The target is a PPOX class F420-dependent oxidoreductase from an Actinomycetota bacterium.

Target sequence: MSTTGHIGNEKYVSFTSVKRNGEEVSLPVWIVQLSPSEVAFTSEGNAWKVKRVRANAHVSLQPCDFRGRVLEGSTKVHGTARVVTPQENPQDLATVEKAVKKKYGIVARFVNVSSFLKGVFRRQESNDAAIIVRLSL

Starting nanobody, numbered sequentially along the chain: QVQLVESGGGLVQSGDSLRLSCTASGRLLDFLAVGWYRQAPGKRRELVADILVDGRTNYADSVKGRFTISRDNTKDTVYLQMNSLKPEDTAVYYCNAIGLRDLEQYWGKGTQVTVSS

In silico complex, binder last:
């Protein structure tokens, strides 16, 4: 969307990647903005979305709810994704992890949900991977 | 990998009750939401009820007042108490969970509920 409606300002986005046979697979992710042109989310390194991105970097994003239902009136934003891991790009992975903790680890108004989210995102668990999407502007 | 195992389905008469159970292979607290979908022959799969990690619940209009979702975090199990069953409730009921960190959806294999008149 426009600068006031940057896709990275959403809480959830539907992330669409492509199977080898051309079939699209969409699922919601916890999105963060890294820059005006890049957004990201963390992932397990053996997740199918990681394998799909490695095989085909063309992806799209669309605002959605936590069940992946796209928001009325929203449009897809296309981009090129890359996978980052502790072995390949550890600094990029750390940057994504920090952004996720900052955005989702501090939600003061919903104590029960905030407490669970803080615990999940503040634990010492390292993510195996992240996906960084360079948006097509 | 997450596994969800449903139980408690069966054949009952109109007006009867059933309780479905869905047991997760991991901790329920690792899911943002756990709940139930159903699919009748020739129909789309529809959300019946879910319970969020913070305890909030949602119900389809068609089951409000008759169905109650609950969970037991010590058994990693979510229950659907289905009272005042109607033939229209006949469907395969699927447990669904959404991972808290990854937002991945996980599905059970389903359990049949059949309500005869």
């Amino acid at each position: 969307m426009s600068t006031t409606g940057h896709i990275g300002n959403e809480k959830y986005v539907s992330f669409t990647s492509v199977k080898r046979n051309g079939e699209e697979v969409s699922l919601p992710v916890w999105i963060v903005q890294l820059s005006p042109s890049e957004v990201a989310f963390t992932s397990e390194g053996n997740a199918w979305k990681v394998k799909r991105v490695r095989a085909n970097a063309h992806v799209s994003l669309q605002p959605c709810d936590f069940r992946g239902r796209v928001l009325e009136g929203s449009t897809k934003v296309h981009g090129t994704a890359r996978v980052v891991t502790p072995q390949e790009n550890p600094q990029d992975l750390a940057t994504v992890e920090k952004a996720v903790k900052k955005k989702y680890g501090i939600v003061a108004r919903f104590v029960n949900v905030s407490s669970f989210l803080k615990g999940v995102f503040r634990r010492q668990e390292s993510n195996d991977a992240a996906i960084i999407v360079r948006l097509s502007l | 990998q997450v596994q969800l195992v449903e139980s408690g389905g069966g054949l009952v008469q109109s007006g009867d009750s059933l309780r479905l159970s869905c047991t997760a292979s991991g901790r329920l607290l690792d899911f943002l939401a756990v709940g139930w979908y159903r699919q009748a022959p020739g129909k789309r799969r529809e959300l019946v009820a879910d319970i969020l990690v913070d305890g909030r619940t949602n119900y389809a209009d068609s089951v409000k007042g008759r169905f109650t979702i609950s969970r037991d975090n010590t058994k990693d199990t979510v229950y659907l108490q289905m009272n005042s069953l109607k033939p229209e409730d006949t469907a395969v009921y699927y447990c669904n969970a959404i991972g808290l960190r990854d937002l991945e959806q996980y599905w059970g294999k389903g359990t049949q509920v059949t309500v005869s008149s």

Every structure and binding outcome here comes from computation, not experiment.

## Histidine and glutamate in CDR3

The first mutant changes the nanobody through L32I, L52F, R101H and L103E, and predicted affinity falls sharply against the starting design, our reference. No reliable binding pose emerges. In the reference, Leu103 nestles against the target's Tyr12, Pro28, Val29 and Trp30, a greasy patch that probably suits glutamate poorly. Leu32 and Arg101, which meet target Phe66 and Val120, may share the blame.

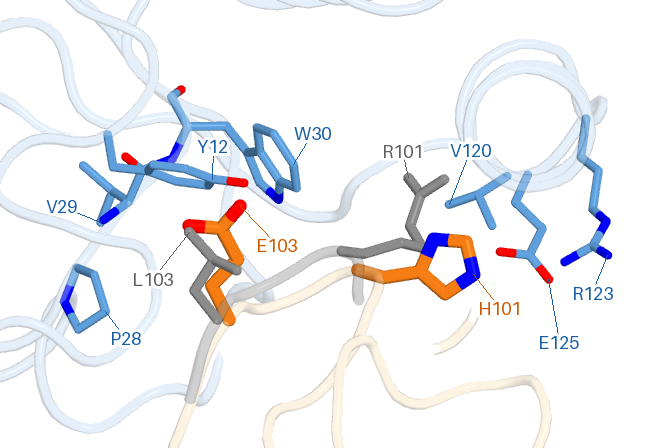
L103E and R101H overlaid on the reference pose near target Tyr12, Trp30 and Val120, with old side chains gray, new ones orange and target residues blue. In every panel, a dashed line is a polar contact in that particular model; the text follows the consensus of the predictions, so the two can differ.

## Proline and valine

Introducing L52P and L103V greatly lowers predicted affinity and leaves the pose uncertain. Valine may be too short to cover Leu103's patch. Leu52 only grazes the target's Phe66, but proline could distort the CDR2 backbone.

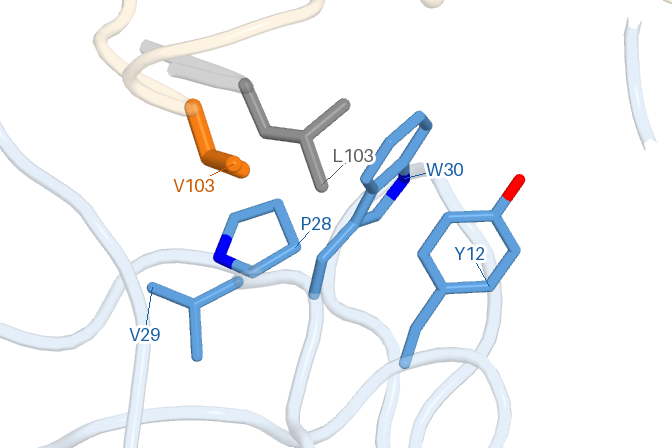
L103V beside target Tyr12, Pro28, Val29 and Trp30.

## Two swaps in CDR2

D50G with V53L: a probable large impairment, with no dependable model of the complex. Glycine cannot replace Asp50's salt bridge to the target's Arg67, a plausible cause. Val53, which rests against target Phe116, also grows.

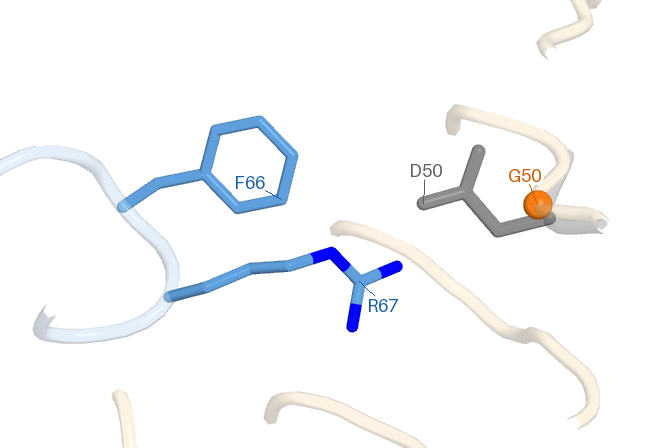
D50G overlaid on the reference pose near target Phe66 and Arg67.

## Aromatics at 32 and 103

With L32W and L103Y, predicted affinity drops steeply and the binder finds no convincing placement. Leu32 lies against the target's Phe66 and Leu103 against the patch around Trp30. Rings often suit such surfaces, but one or both of these may be the wrong shape.

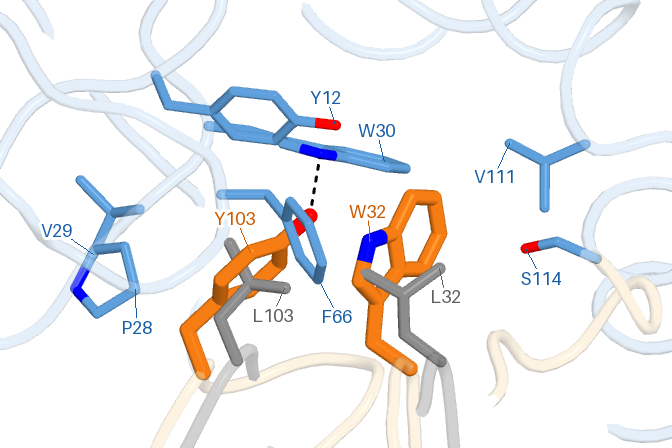
L103Y and L32W near target Tyr12, Trp30 and Phe66.

## Moving a glutamine

Introducing V53Q and Q105F makes predicted binding much weaker and the pose unreliable. Gln105 hydrogen-bonds to the backbone of target Arg67, which phenylalanine's ring cannot do. Meanwhile, a polar group replaces Val53's hydrophobic contact with target Phe116.

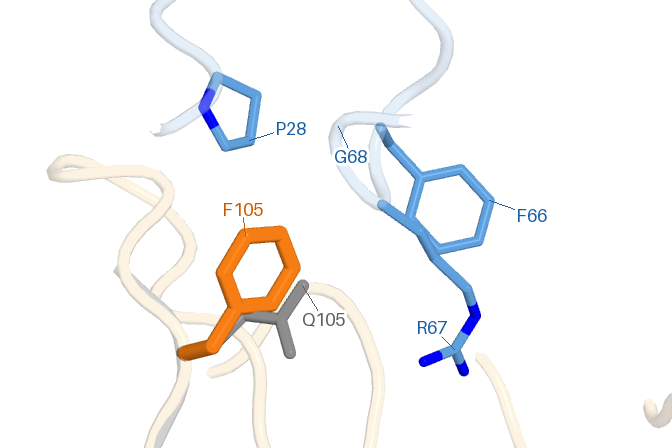
Q105F overlaid on the reference pose near target Phe66, Arg67 and Gly68.

## Charged positions in two loops

R27M, D30E, R101K and D102Y together: a probable impairment, again without a trustworthy pose. Arg27 and Asp30 have no lasting hold on the target, Asp102 brushes its Pro28, and Arg101 leans on its Val120. Such sparse contacts do not explain the decline.

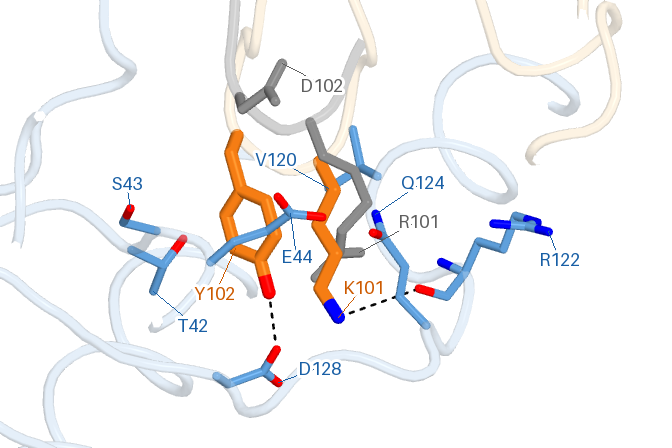
R101K and D102Y near target Glu44, Val120 and Asp128.

## Methionine and tyrosine

The binder takes L29M and L100Y, and modelled affinity plunges, with no clear pose. Leu29 contacts the target's Phe116. Leu100 sits against target Leu117 and Val120 while its backbone hydrogen-bonds to Trp30, so a bulky tyrosine might dislodge both the packing and the bond.

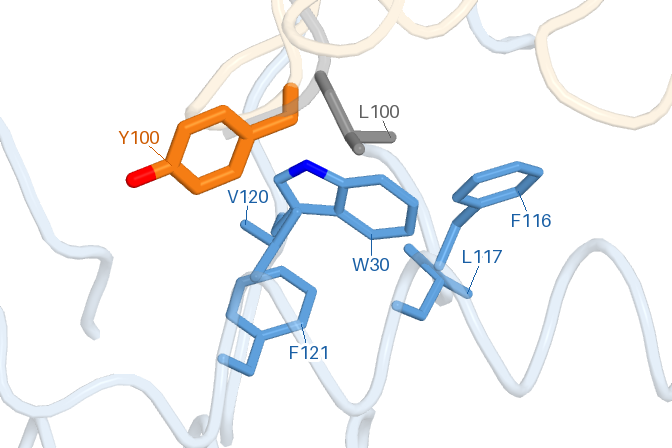
L100Y overlaid on the reference pose near target Trp30, Leu117 and Val120.

## Across all three loops

Introducing L29M, L52G, N96Y and L103F cuts predicted affinity heavily and leaves the complex unresolved. Leu52 and Asn96 contribute little direct contact, so suspicion falls more on Leu29, against target Phe116, and Leu103, against the Trp30 patch. Neither is tested alone.

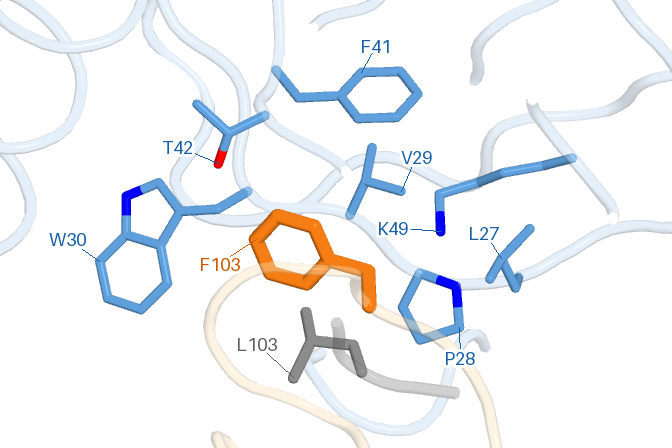
L103F near target Pro28, Val29 and Trp30.

## Isoleucine at 103

L52F, V53Y, L103I and E104N: probably a major impairment, with the binder's position in doubt. Isoleucine keeps Leu103's size but branches differently. The mutant also gives up Glu104's salt bridge to target Lys49 and puts two rings in CDR2, near the target's Phe66 and Phe116, so several causes are possible.

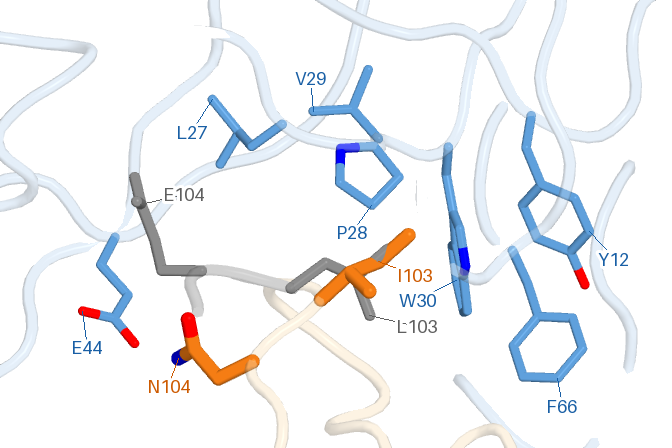
L103I and E104N near target Tyr12, Pro28, Val29 and Trp30.

## Trimming CDR3

Through D102S and L103G, predicted affinity falls a long way, and no credible pose remains. Asp102 only skims the target's Pro28, whereas glycine removes the whole side chain covering the Trp30 patch. That loss seems the likelier cause.

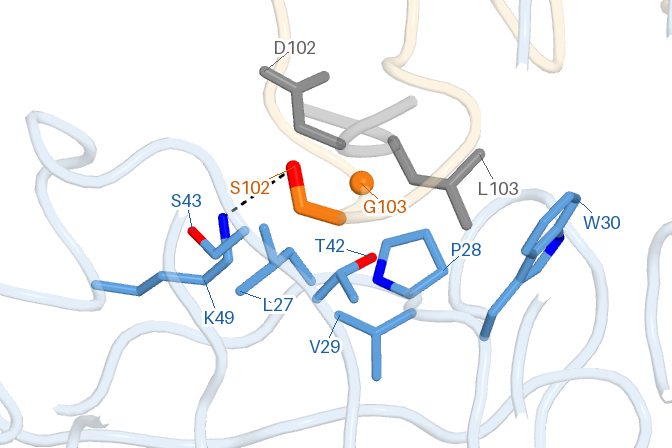
L103G and D102S near target Pro28, Val29 and Trp30.

## Serine and valine

Introducing L29S and I98V raises predicted affinity, and this mutant becomes the reference. Where Leu29 met the target's Phe116, Ser29 meets Ser115. Val98 keeps Ile98's contact with target Phe66 but drops the one with Arg67.

The pose also shifts. Leu100 trades target Leu117 for Phe116, and Asp30 gains a salt bridge to target Arg122, although the binder's Arg27 now sits near that same positive charge. Val53 leaves Phe116, and the bridge from Glu104 to target Lys49 breaks. The smaller side chains may let the binder settle more comfortably, but neither earns the credit alone.

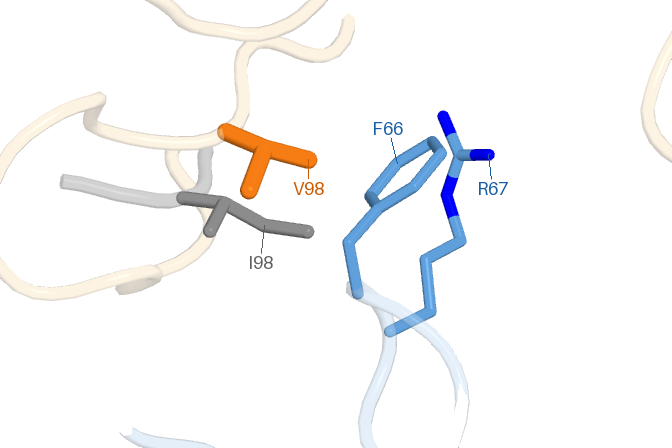
I98V beside target Phe66 and Arg67.

## Aromatics at 33 and 100

A33Y with L100W: a probable severe impairment, yielding no reliable pose. Little Ala33 already reaches the target's Phe66, and Leu100 fits against Phe116 with its backbone bonded to Trp30. There may be no room for a large ring at one or both sites.

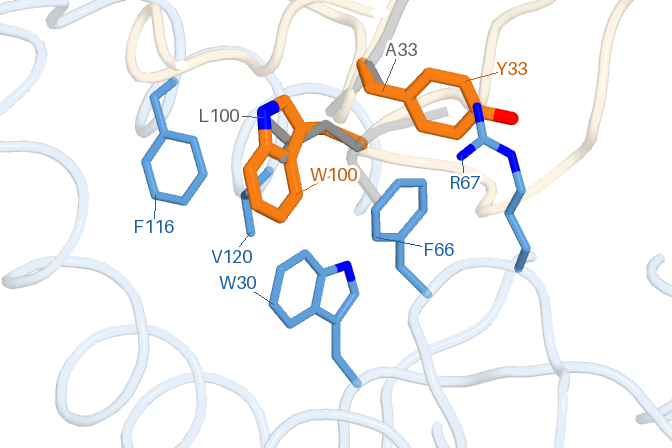
L100W and A33Y overlaid on the reference pose near target Trp30, Phe66 and Phe116.

## Removing charges

The binder receives D30G, D50S, D54N and R101L, and predicted affinity falls dramatically, its placement uncertain. Two salt bridges are forfeited, Asp30 to target Arg122 and Asp50 to target Arg67, which could well explain it. Asp54's contact with target Val111 and Arg101's many light touches may suffer too.

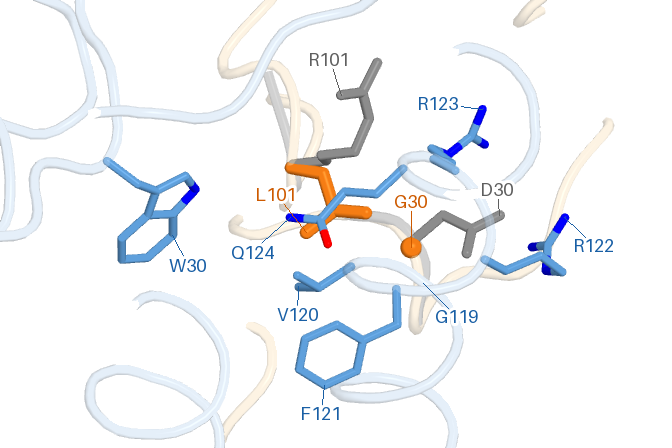
R101L and D30G overlaid on the reference pose near target Trp30, Val120 and Arg122.

## Polar swaps and an isoleucine

Introducing D30N, V53S, L100I and R101N sharply lowers predicted affinity, with no convincing complex. Asn30 lacks the charge to pair with target Arg122, and isoleucine's branch beside the backbone might disturb position 100's hydrogen bond to target Trp30. Val53 and Arg101 make only glancing contacts in the reference.

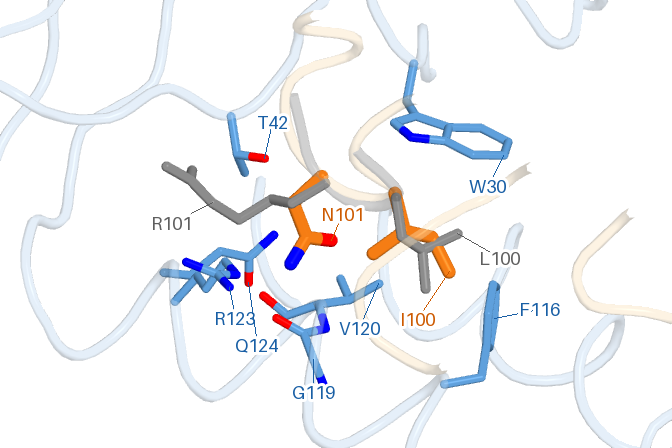
R101N and L100I overlaid on the reference pose near target Trp30, Phe116 and Val120.

## Moving a phenylalanine, adding charges

F31L, L32F, N96E and G99R: a probable large improvement, and all four carry forward into the new reference. Leu32 touched the target's Tyr12 and Phe66, while Phe32 contacts Trp30 and Phe66. Since tryptophan here belonged to a much poorer mutant, the ring's size may matter. Glu96 turns Asn96's hydrogen bond with target Arg67 into a salt bridge, joining Asp50 at that positive charge.

Arg99 just brushes target Glu44, and position 31 makes no lasting contact before or after. Elsewhere, Leu100 gains target Val111, Tyr37 loses its packing against Arg67, and both Asp30's bridge and Arg27's repulsion at target Arg122 disappear. Phe32 and Glu96 offer the clearest explanations, though neither is isolated.

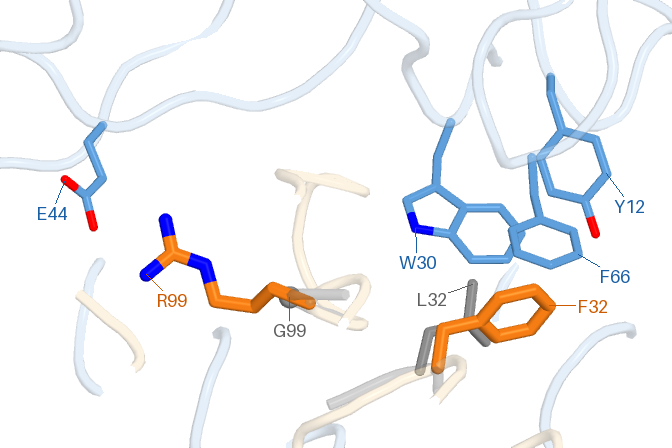
L32F and G99R near target Tyr12, Trp30, Glu44 and Phe66.

## Leucines, a tyrosine and an isoleucine

With S29L, L31Y, F32L and V98I, predicted affinity falls. Leu32 keeps the target's Phe66 but loses Trp30, and Ile98 regains Arg67. Leu29 lacks Ser29's light touch on target Ser115, while Tyr31 stays out of steady contact. The pose shifts, Leu100 loses target Val111, and Arg27 approaches the like-charged target Arg123. Glu96 and Arg99 remain, so the reference's advantage appears to involve more than those charges.

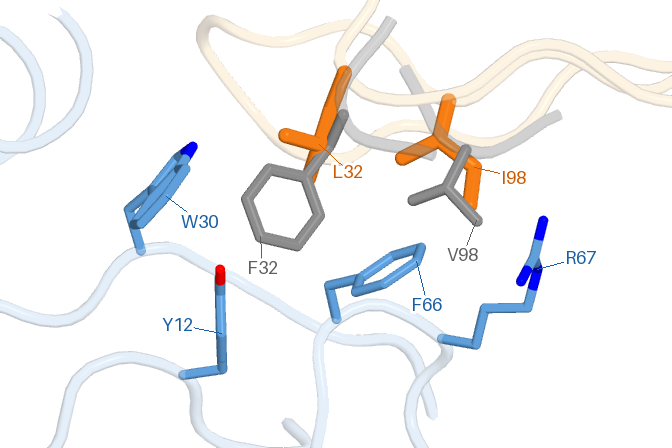
F32L and V98I near target Tyr12, Trp30, Phe66 and Arg67.

## What this target wants

The best design carries L29S, F31L, L32F, N96E, I98V and G99R. It is predicted to bind far better than the start, with moderate confidence in its interface.

Final sequence: QVQLVESGGGLVQSGDSLRLSCTASGRLSDLFAVGWYRQAPGKRRELVADILVDGRTNYADSVKGRFTISRDNTKDTVYLQMNSLKPEDTAVYYCEAVRLRDLEQYWGKGTQVTVSS

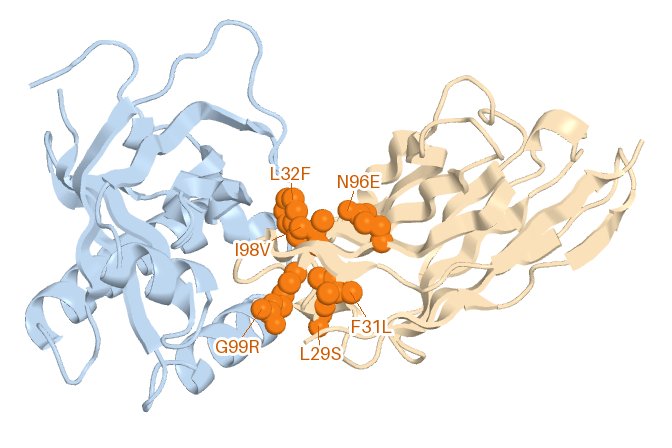
The final complex, with the target pale blue, the binder pale orange and side chains that differ from the start as orange spheres.

The predictions favor hydrophobic side chains of the right size around the target's Trp30 and Phe66. Binder Phe32 touches both, and the compact Ala33 and Val98 sit against Phe66. Leu103 covers target Tyr12, Pro28, Val29 and Trp30, while Leu100 bonds to Trp30 through its backbone and contacts Val111 and Phe116. In CDR2, Val53 and Asp54 meet target Phe110. A small residue at binder position 29 accompanies the better designs.

The models also favor complementary charge. The target's Arg67 takes salt bridges from Asp50 and Glu96 and a hydrogen bond from Tyr37, while the binder's Arg101 pairs with target Asp128. One possible repulsion remains, between binder Arg27 and target Lys118.

The predictions argue against replacing Leu100, Leu103, Asp50 or Arg101, or putting a bulky ring at position 33. Every mutant that does so fares worse, though always alongside other swaps, so these are cautions rather than firm rules.